# Swapping residues in a minibinder against a GIN domain protein

The target is a GIN domain-containing protein from Zobellia roscoffensis, possibly a single domain of it. Its site consists of exposed strand edges and neighbouring loops, which the 83-residue minibinder meets with its second and fourth strands.

Target sequence: MRTDLGNVKMYKNATAILEGTTYELYANLFENSKLKSEKLEAEAVYLTIEESATADVHPTKTIQLTSSGSARTHLYGEAKVEILDFLDTSELHKEK

Starting binder: QPPARLRARFPRSPDAPEDDYSYVNIEVSSPRARRSLERSARRIEAERRRNPDGPDRNVIEIKDGGSSIRLTLEGNAILELLD

Backbone model:
Amino acid sequence: MRTDLGNVKMYKNATAILEGTTYELYANLFENSKLKSEKLEAEAVYLTIEESATADVHPTKTIQLTSSGSARTHLYGEAKVEILDFLDTSELHKEK
Amino acid sequence: QPPARLRARFPRSPDAPEDDYSYVNIEVSSPRARRSLERSARRIEAERRRNPDGPDRNVIEIKDGGSSIRLTLEGNAILELLD
Repeated sequence: MRTDLGNVKMYKNATAILEGTTYELYANLFENSKLKSEKLEAEAVYLTIEESATADVHPTKTIQLTSSGSARTHLYGEAKVEILDFLDTSELHKEK
Repeated sequence: QPPARLRARFPRSPDAPEDDYSYVNIEVSSPRARRSLERSARRIEAERRRNPDGPDRNVIEIKDGGSSIRLTLEGNAILELLD
């Protein structure tokens, strides 16, 4: 099993900042949570983001995105993007 | 061995009810990452005892060979190691 963060699940108004490097990042963001991980280089990102949550992520190889509600995702880096769901008024913004 | 889980809770006010918390659940899956997580939690707790008016953020380091993650949790988060 790869050594990584495993899962990050965020609720309500939580804010977290991630920095460093990892192989995989699994993240689930709900309500009004904010994940600031543009300085965490993850080879593969698996992100589910809902409601009014926001995420800054920096996948280096791949990102798999499930996005709904009014959630906002900001992508850093040049990874391959796979959209599983992109619903409602949610947004995806390419930053670099 | 089951994944170690850290919960960081952020109360709205000093006497907020338990269901009025913001929170982050974090799972790690290796023994080395688990020890790293536990070491960080103990360090934060020790710092709080030494300086009760200390910093308003919690820095947790999770390291295991090829991965190095620094997690910063803003506010005076209440840290619980589960399992």

All structures and binding outcomes here are computed, not measured in a laboratory. Each mutant is made from and compared with the current lead, initially the starting binder. Residues belong to the binder unless identified as the target's.

## Ala33His/Arg70Phe

Problem. What happens to predicted binding with Ala33His/Arg70Phe?

Solution. It deteriorates sharply, and the lead stays. Arg70, on strand 4, forms a backbone hydrogen bond and a salt bridge with target Glu19, while helical Ala33 has no lasting contact. Phenylalanine cannot form that bridge, but the mutant cannot be placed reliably, leaving the cause uncertain.

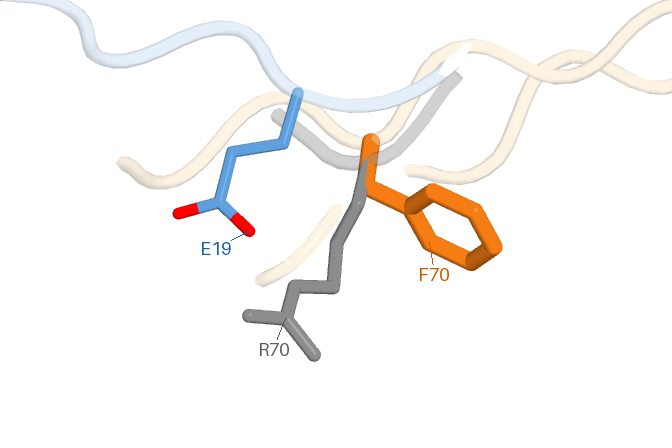
Arg70Phe beside target Glu19, with the old side chain gray, the new one orange and the target blue. The close-ups each come from a single predicted structure, whose polar contacts are dashed; only those that persist from model to model count as bonds in the text.

## Val28Tyr/Glu74Asp

Problem. What is the expected effect of Val28Tyr/Glu74Asp?

Solution. Essentially none is expected, so the lead stands. Val28, on strand 2, rests against target Leu5, and loop residue Glu74 against target Thr15. The bulkier tyrosine only grazes target Asp4, and the shorter aspartate hardly reaches target Thr15. Arg70 also loses its salt bridge, suggesting that the bridge is dispensable.

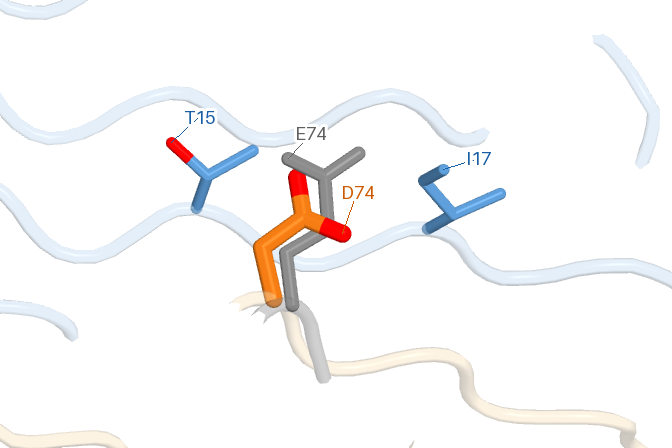
Glu74Asp near target Thr15 and Ile17.

## Asp19Glu/Ala33Pro

Problem. Does Asp19Glu/Ala33Pro gain or lose predicted affinity?

Solution. Neither, and the swaps are dropped. Either acid at loop position 19 makes a backbone hydrogen bond to target Lys12, and Pro33 stays clear of the target. Ile26 shifts from target Leu5 to target Val8, while Phe10 and Val28 lose their packing.

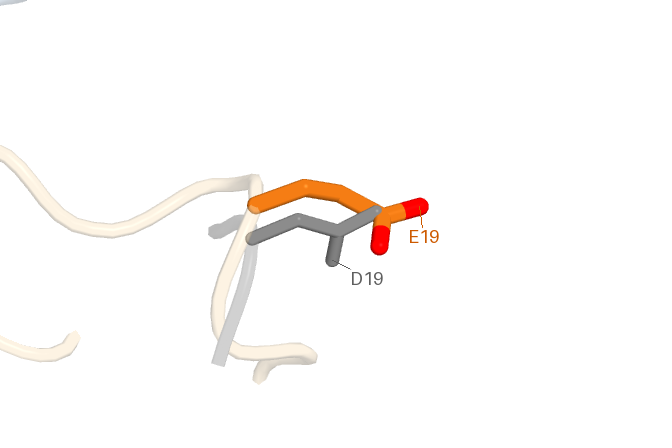
Asp19Glu, with no target residue close enough to draw.

## Glu27Gln/Thr72Trp

Problem. Is Glu27Gln/Thr72Trp predicted to bind more strongly?

Solution. No, weaker binding is predicted, and the lead stays. Glu27 hydrogen-bonds to target Asn7, while Thr72 pairs with and leans against target Ile17. The mutant has no dependable bound arrangement, so either the lost charge or tryptophan's bulk could be responsible.

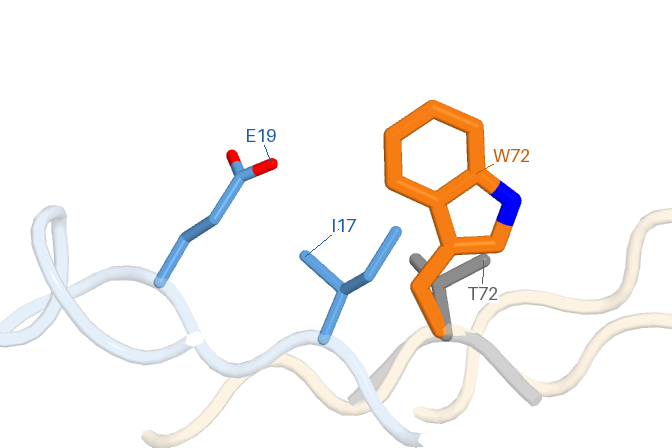
Thr72Trp laid onto the earlier design's pose, beside target Ile17 and Glu19.

## Glu27Ile/Ile69Val

Problem. Can Glu27Ile/Ile69Val be made without an expected loss of binding?

Solution. No, predicted binding drops, and the mutant is discarded. Isoleucine cannot reproduce the side-chain hydrogen bond to target Asn7, and valine shortens a residue nestled against target Leu5 and Thr22. Either might matter, but the modelled complex is too uncertain to tell.

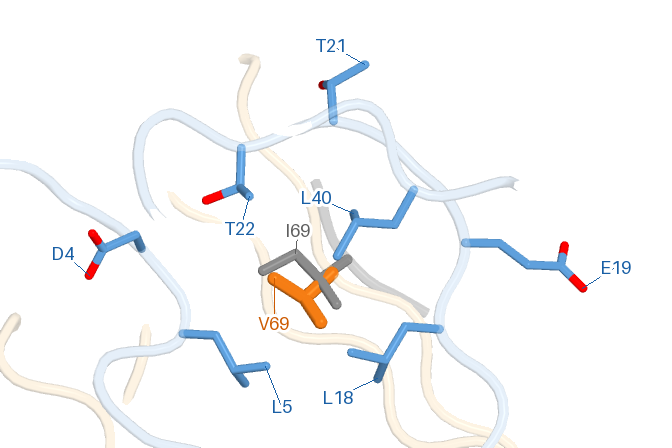
Ile69Val laid onto the earlier design's pose, near target Leu5, Leu18, Thr22 and Leu40.

## Asn25Glu/Glu27Asp

Problem. Would Asn25Glu/Glu27Asp be preferred over the current lead?

Solution. Yes, it is predicted to bind better and becomes the lead. Glu25 keeps the backbone pairing with target Lys9 and plausibly complements its positive charge. Asp27 loses the side-chain bond to target Asn7, but its backbone pairing now includes target Gly6. Elsewhere, Arg12 meets the like-charged target Lys12 and Ile26 meets target Val8, while Asp19 and Val28 lose contacts. Neither swap can be credited alone.

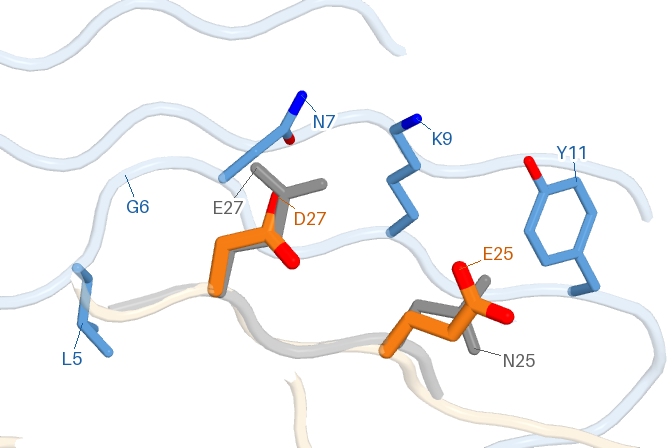
Asn25Glu/Glu27Asp opposite target Gly6, Asn7, Lys9 and Tyr11.

## Ser29Gly/Ser67Gly

Problem. How does modelled binding respond to Ser29Gly/Ser67Gly?

Solution. It deteriorates, so both serines stay. Loop residue Ser29 only brushes the target, whereas Gly29 pairs with the backbone of target Asp4. On strand 4, Gly67 gains a backbone bond to target Thr3 but gives up serine's hydrogen bond to target Asp4 and its packing against target Asp4 and Thr22. Lost packing and glycine's flexibility may outweigh the new bonds.

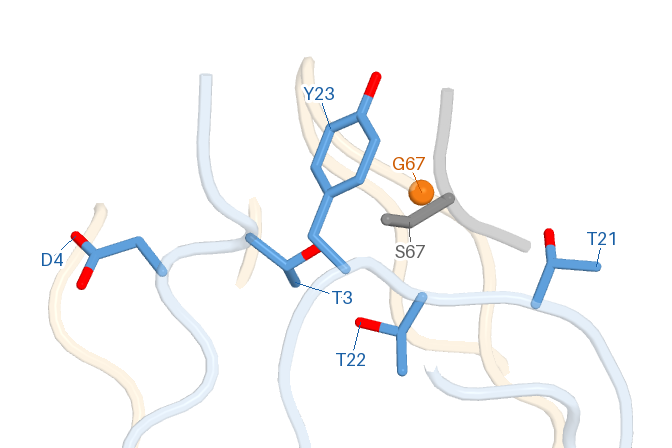
Ser67Gly near target Thr3, Asp4 and Thr22.

## Tyr23Met/Asp27Glu

Problem. What effect is expected from Tyr23Met/Asp27Glu?

Solution. It is expected to enhance binding, and it takes the lead. Met23, like tyrosine, pairs with and lies against target Tyr11, where a flexible chain may fit more easily than a ring. Glu27 recovers its side-chain bond to target Asn7 while staying paired with target Gly6 and Asn7. Arg12 leaves target Lys12, perhaps easing repulsion, and Asp19 bonds there again.

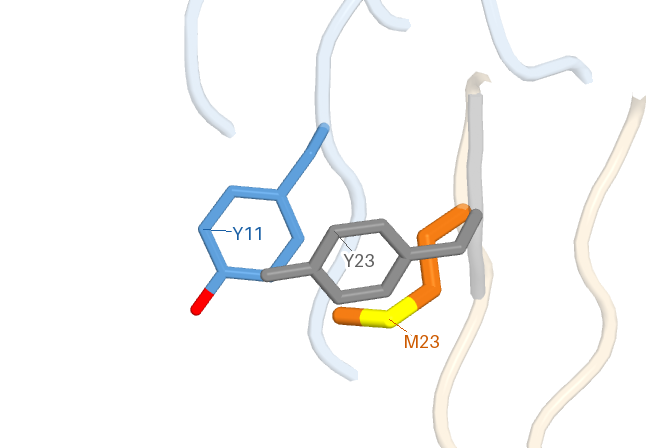
Tyr23Met against target Tyr11.

## Met23Tyr/Ile62Phe/Ser68Leu

Problem. Does computed affinity rise or fall with Met23Tyr/Ile62Phe/Ser68Leu?

Solution. It falls steeply, and the lead holds. Tyr23 retains the contacts with target Tyr11, and Leu68 the backbone pairing with target Thr21. Phe62, on strand 3, presses on target Leu5, which isoleucine scarcely reaches, and Ala33 meets target Asp4. These contacts do not explain the loss.

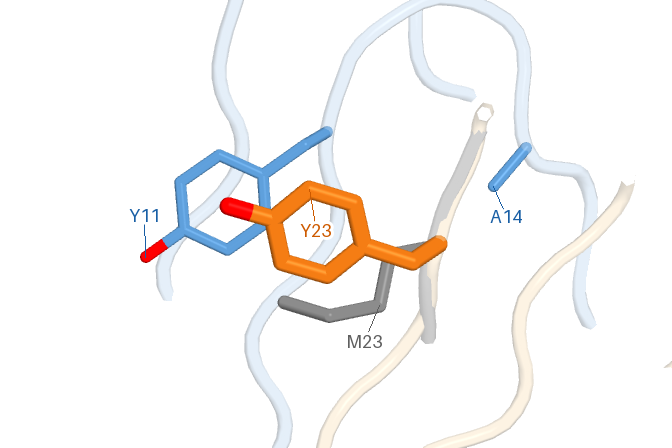
Met23Tyr near target Tyr11 and Ala14.

## Ala33Lys/Asp64Ser/Thr72Ile

Problem. Is stronger binding predicted for Ala33Lys/Asp64Ser/Thr72Ile?

Solution. No, predicted binding is comparable, and the lead stays. Lys33 reaches from the helix to form a salt bridge and a hydrogen bond with target Asp4, and Ile72 adds packing against target Ile17. Ser64 gives up aspartate's faint contact with target Arg2 and Asp4. Added contacts need not bring a net benefit.

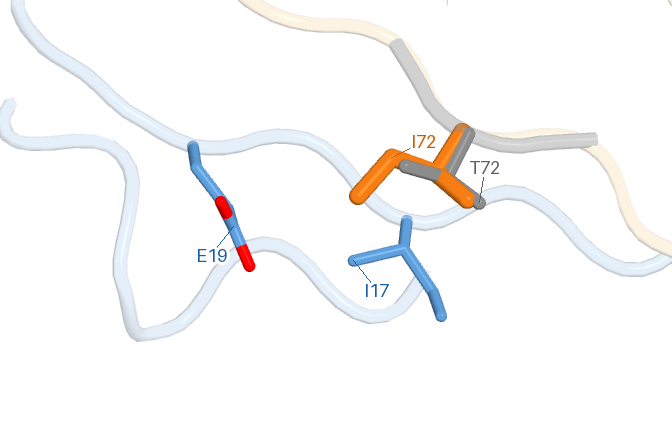
Thr72Ile beside target Ile17 and Glu19.

## Ala16Glu/Glu38Arg

Problem. Is Ala16Glu/Glu38Arg expected to preserve binding?

Solution. Yes, predicted binding improves, making this the lead. Neither loop position 16 nor helix position 38 touches the target consistently, before or after. The contacts offer no explanation, though effects on the binder's fold or long-range electrostatics are possible.

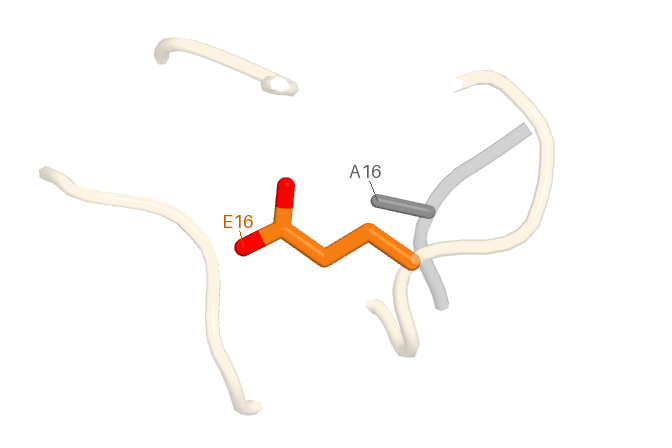
Ala16Glu, with no target residue near enough to show.

## Met23Tyr/Thr72Val

Problem. Would Met23Tyr/Thr72Val be favored over the current lead?

Solution. No, the lead is predicted to bind better and is kept. Backbone pairing with target Tyr11 and Ile17 survives, Val72 adds packing against the latter, and Ile26 meets target Leu5. Nothing here accounts for the decline, but both mutants restoring Tyr23 fare worse, hinting that methionine suits this position better.

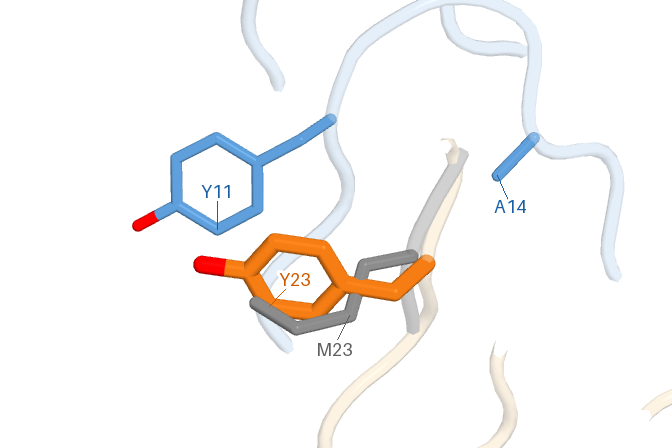
Met23Tyr beside target Tyr11 and Ala14.

## Ile69Met/Leu71Ile/Thr72Ser

Problem. What happens to predicted binding with Ile69Met/Leu71Ile/Thr72Ser?

Solution. It improves, and all three strand 4 swaps are carried forward. Met69 keeps isoleucine's contacts with target Leu5, Thr22 and Leu40 and also reaches target Leu18. Ile71 still rests on target Leu18, and Ser72 still pairs with target Ile17. The longer methionine may fill this largely hydrophobic patch better, although no mutant isolates it.

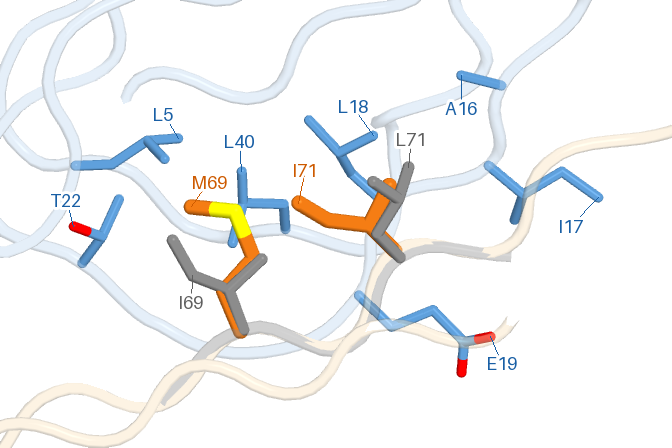
Ile69Met/Leu71Ile among target Leu5, Leu18, Thr22 and Leu40.

## Glu25Tyr/Arg70His

Problem. What is the expected effect of Glu25Tyr/Arg70His?

Solution. It is expected to diminish binding greatly, so the lead stands. Backbone pairing with target Lys9 and Glu19 persists, and Tyr25 adds packing against target Lys9 and Tyr11, but Met69 slips off target Thr22. Each swap removes a charge facing an opposite one on the target, which may contribute.

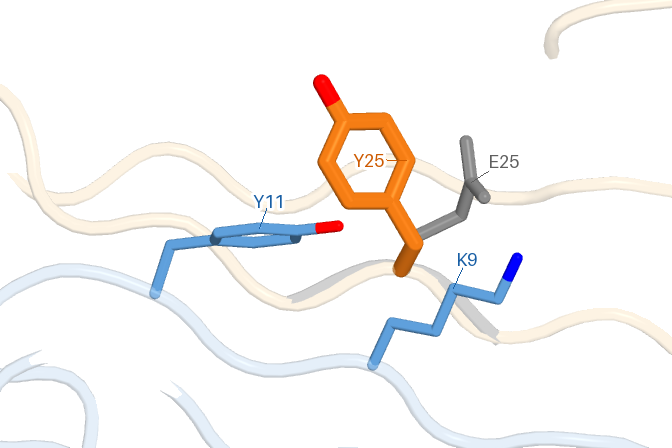
Glu25Tyr against target Lys9 and Tyr11.

## Glu25Lys/Glu27Gln

Problem. Does Glu25Lys/Glu27Gln gain or lose modelled affinity?

Solution. It loses a great deal and is discarded. In the lead, these glutamates pair with target Gly6, Asn7 and Lys9, whereas the mutant finds no convincing placement. Removing both acids and setting a lysine opposite target Lys9 plausibly turns attraction into repulsion.

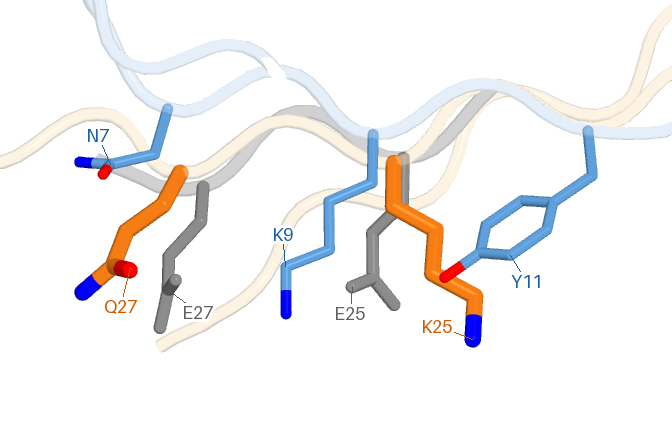
Glu25Lys/Glu27Gln with target Asn7, Lys9 and Tyr11.

## Asp19Gln/Glu25Leu/Arg70Lys

Problem. Can Asp19Gln/Glu25Leu/Arg70Lys be made without a predicted cost?

Solution. No, binding is expected to drop, and the lead remains. Position 19 still only skims target Lys12. Leu25 and Lys70 keep their backbone bonds and add packing against target Lys9 and Glu19, respectively. The contacts leave the drop unexplained, though losing the acids or arginine's broad charged tip could matter.

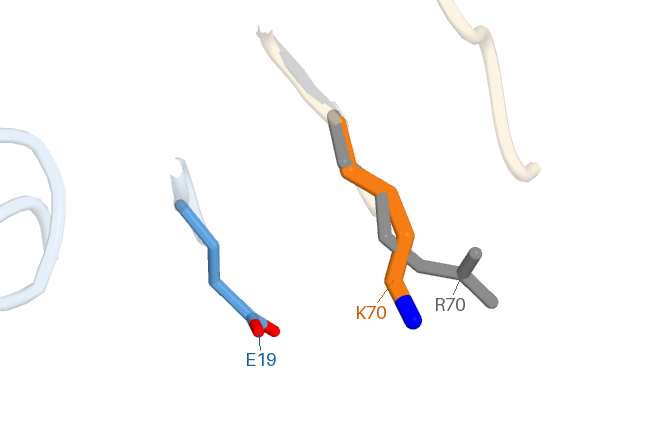
Arg70Lys beside target Glu19.

## Arg70Asp/Ser72Asp

Problem. Would Arg70Asp/Ser72Asp be preferred for engaging the target?

Solution. No, the current lead binds better in the prediction and stays. Both positions remain paired with the backbone of target Glu19 and Ile17. The swaps bring negative charge close to target Glu19, so repulsion is a reasonable inference, and aspartate is also a poor strand former.

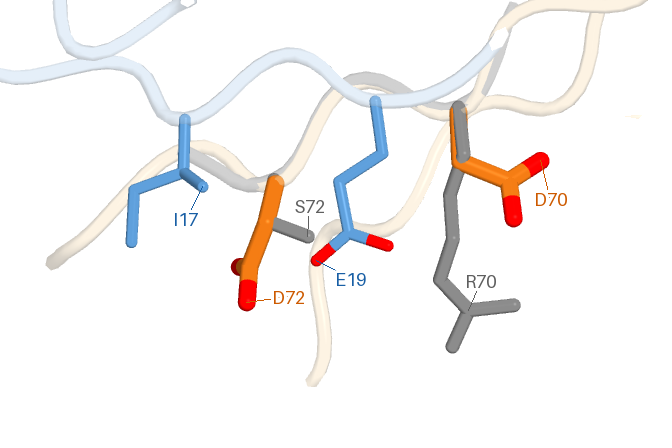
Arg70Asp/Ser72Asp opposite target Ile17 and Glu19.

## Ile26Leu/Ser72Thr

Problem. Is Ile26Leu/Ser72Thr predicted to bind more tightly?

Solution. No, its predicted binding is similar, and it is not adopted. Ile26 lightly touches target Leu5 and Asn7, whereas Leu26 settles against target Val8. Thr72 keeps the pairing with target Ile17, while Met69 loses touch with target Leu18. The packing changes may offset each other.

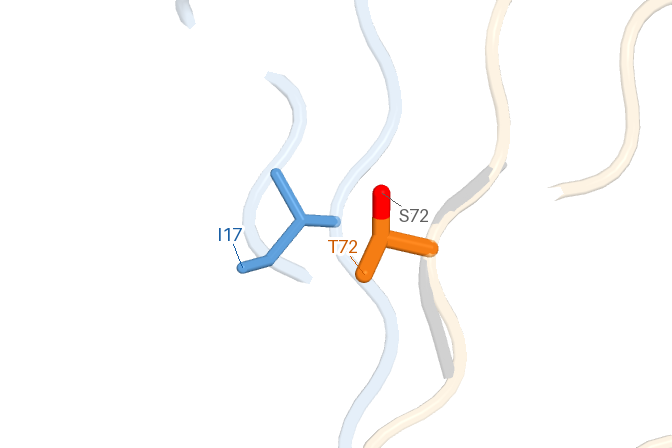
Ser72Thr beside target Ile17.

## Asp20Glu/Glu25Leu

Problem. Can the binder take Asp20Glu/Glu25Leu without an expected loss?

Solution. Yes, predicted binding holds steady, though the lead is unchanged. Loop residue Asp20 hardly reaches target Lys12, but the longer Glu20 forms a salt bridge with it. Leu25 stays paired with target Lys9 and lies against it. The new bridge may compensate for the charge lost at position 25.

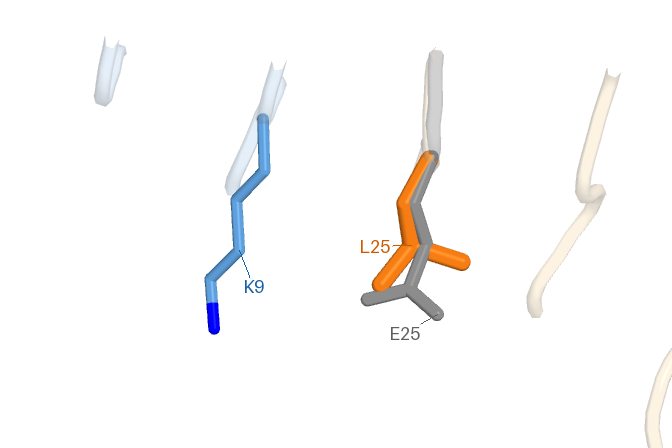
Glu25Leu against target Lys9.

## The resulting design

The best design overall is the lead produced by Ile69Met/Leu71Ile/Thr72Ser, predicted to bind far better than the start, with a confidently modelled interface. It carries Ala16Glu/Tyr23Met/Asn25Glu/Glu38Arg/Ile69Met/Leu71Ile/Thr72Ser, position 27 having returned to glutamate.

Final sequence: QPPARLRARFPRSPDEPEDDYSMVEIEVSSPRARRSLRRSARRIEAERRRNPDGPDRNVIEIKDGGSSMRISLEGNAILELLD

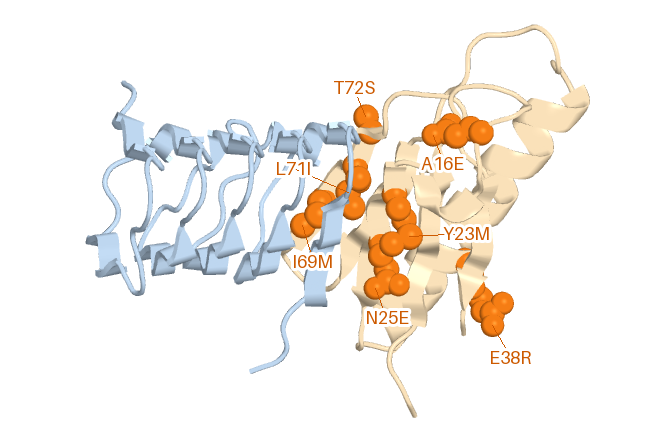
The final complex, with the target pale blue, the binder pale orange and side chains that differ from the start as orange spheres.

## What this target wants from a binder

The predictions favor backbone pairing along both target edges: binder positions 23, 25 and 27 with target Tyr11, Lys9, Asn7 and Gly6, and binder positions 68, 70, 72 and 74 with target Thr21, Glu19, Ile17 and Thr15. Between these they favor hydrophobic side chains, with Val24 on target Met10, Ile71 on target Leu18, Leu73 on target Ala16, and Met69 among target Leu5, Leu18, Thr22 and Leu40.

Because the swaps come in groups, individual preferences are inferences. The favored combination has methionine at 23, glutamate at 25 and 27, serine at 67, arginine at 70 and a modest uncharged residue such as serine or threonine at 72. Glu16 and Arg38 help as a pair without steady target contact.

The predictions disfavor mutants that replace Arg70, remove the acid at 27, restore Tyr23, put glycines at 29 and 67, or place lysine or tyrosine opposite target Lys9. Extra packing alone is a poor guide to predicted binding here, and complementary charge along the paired strands looks the safer choice.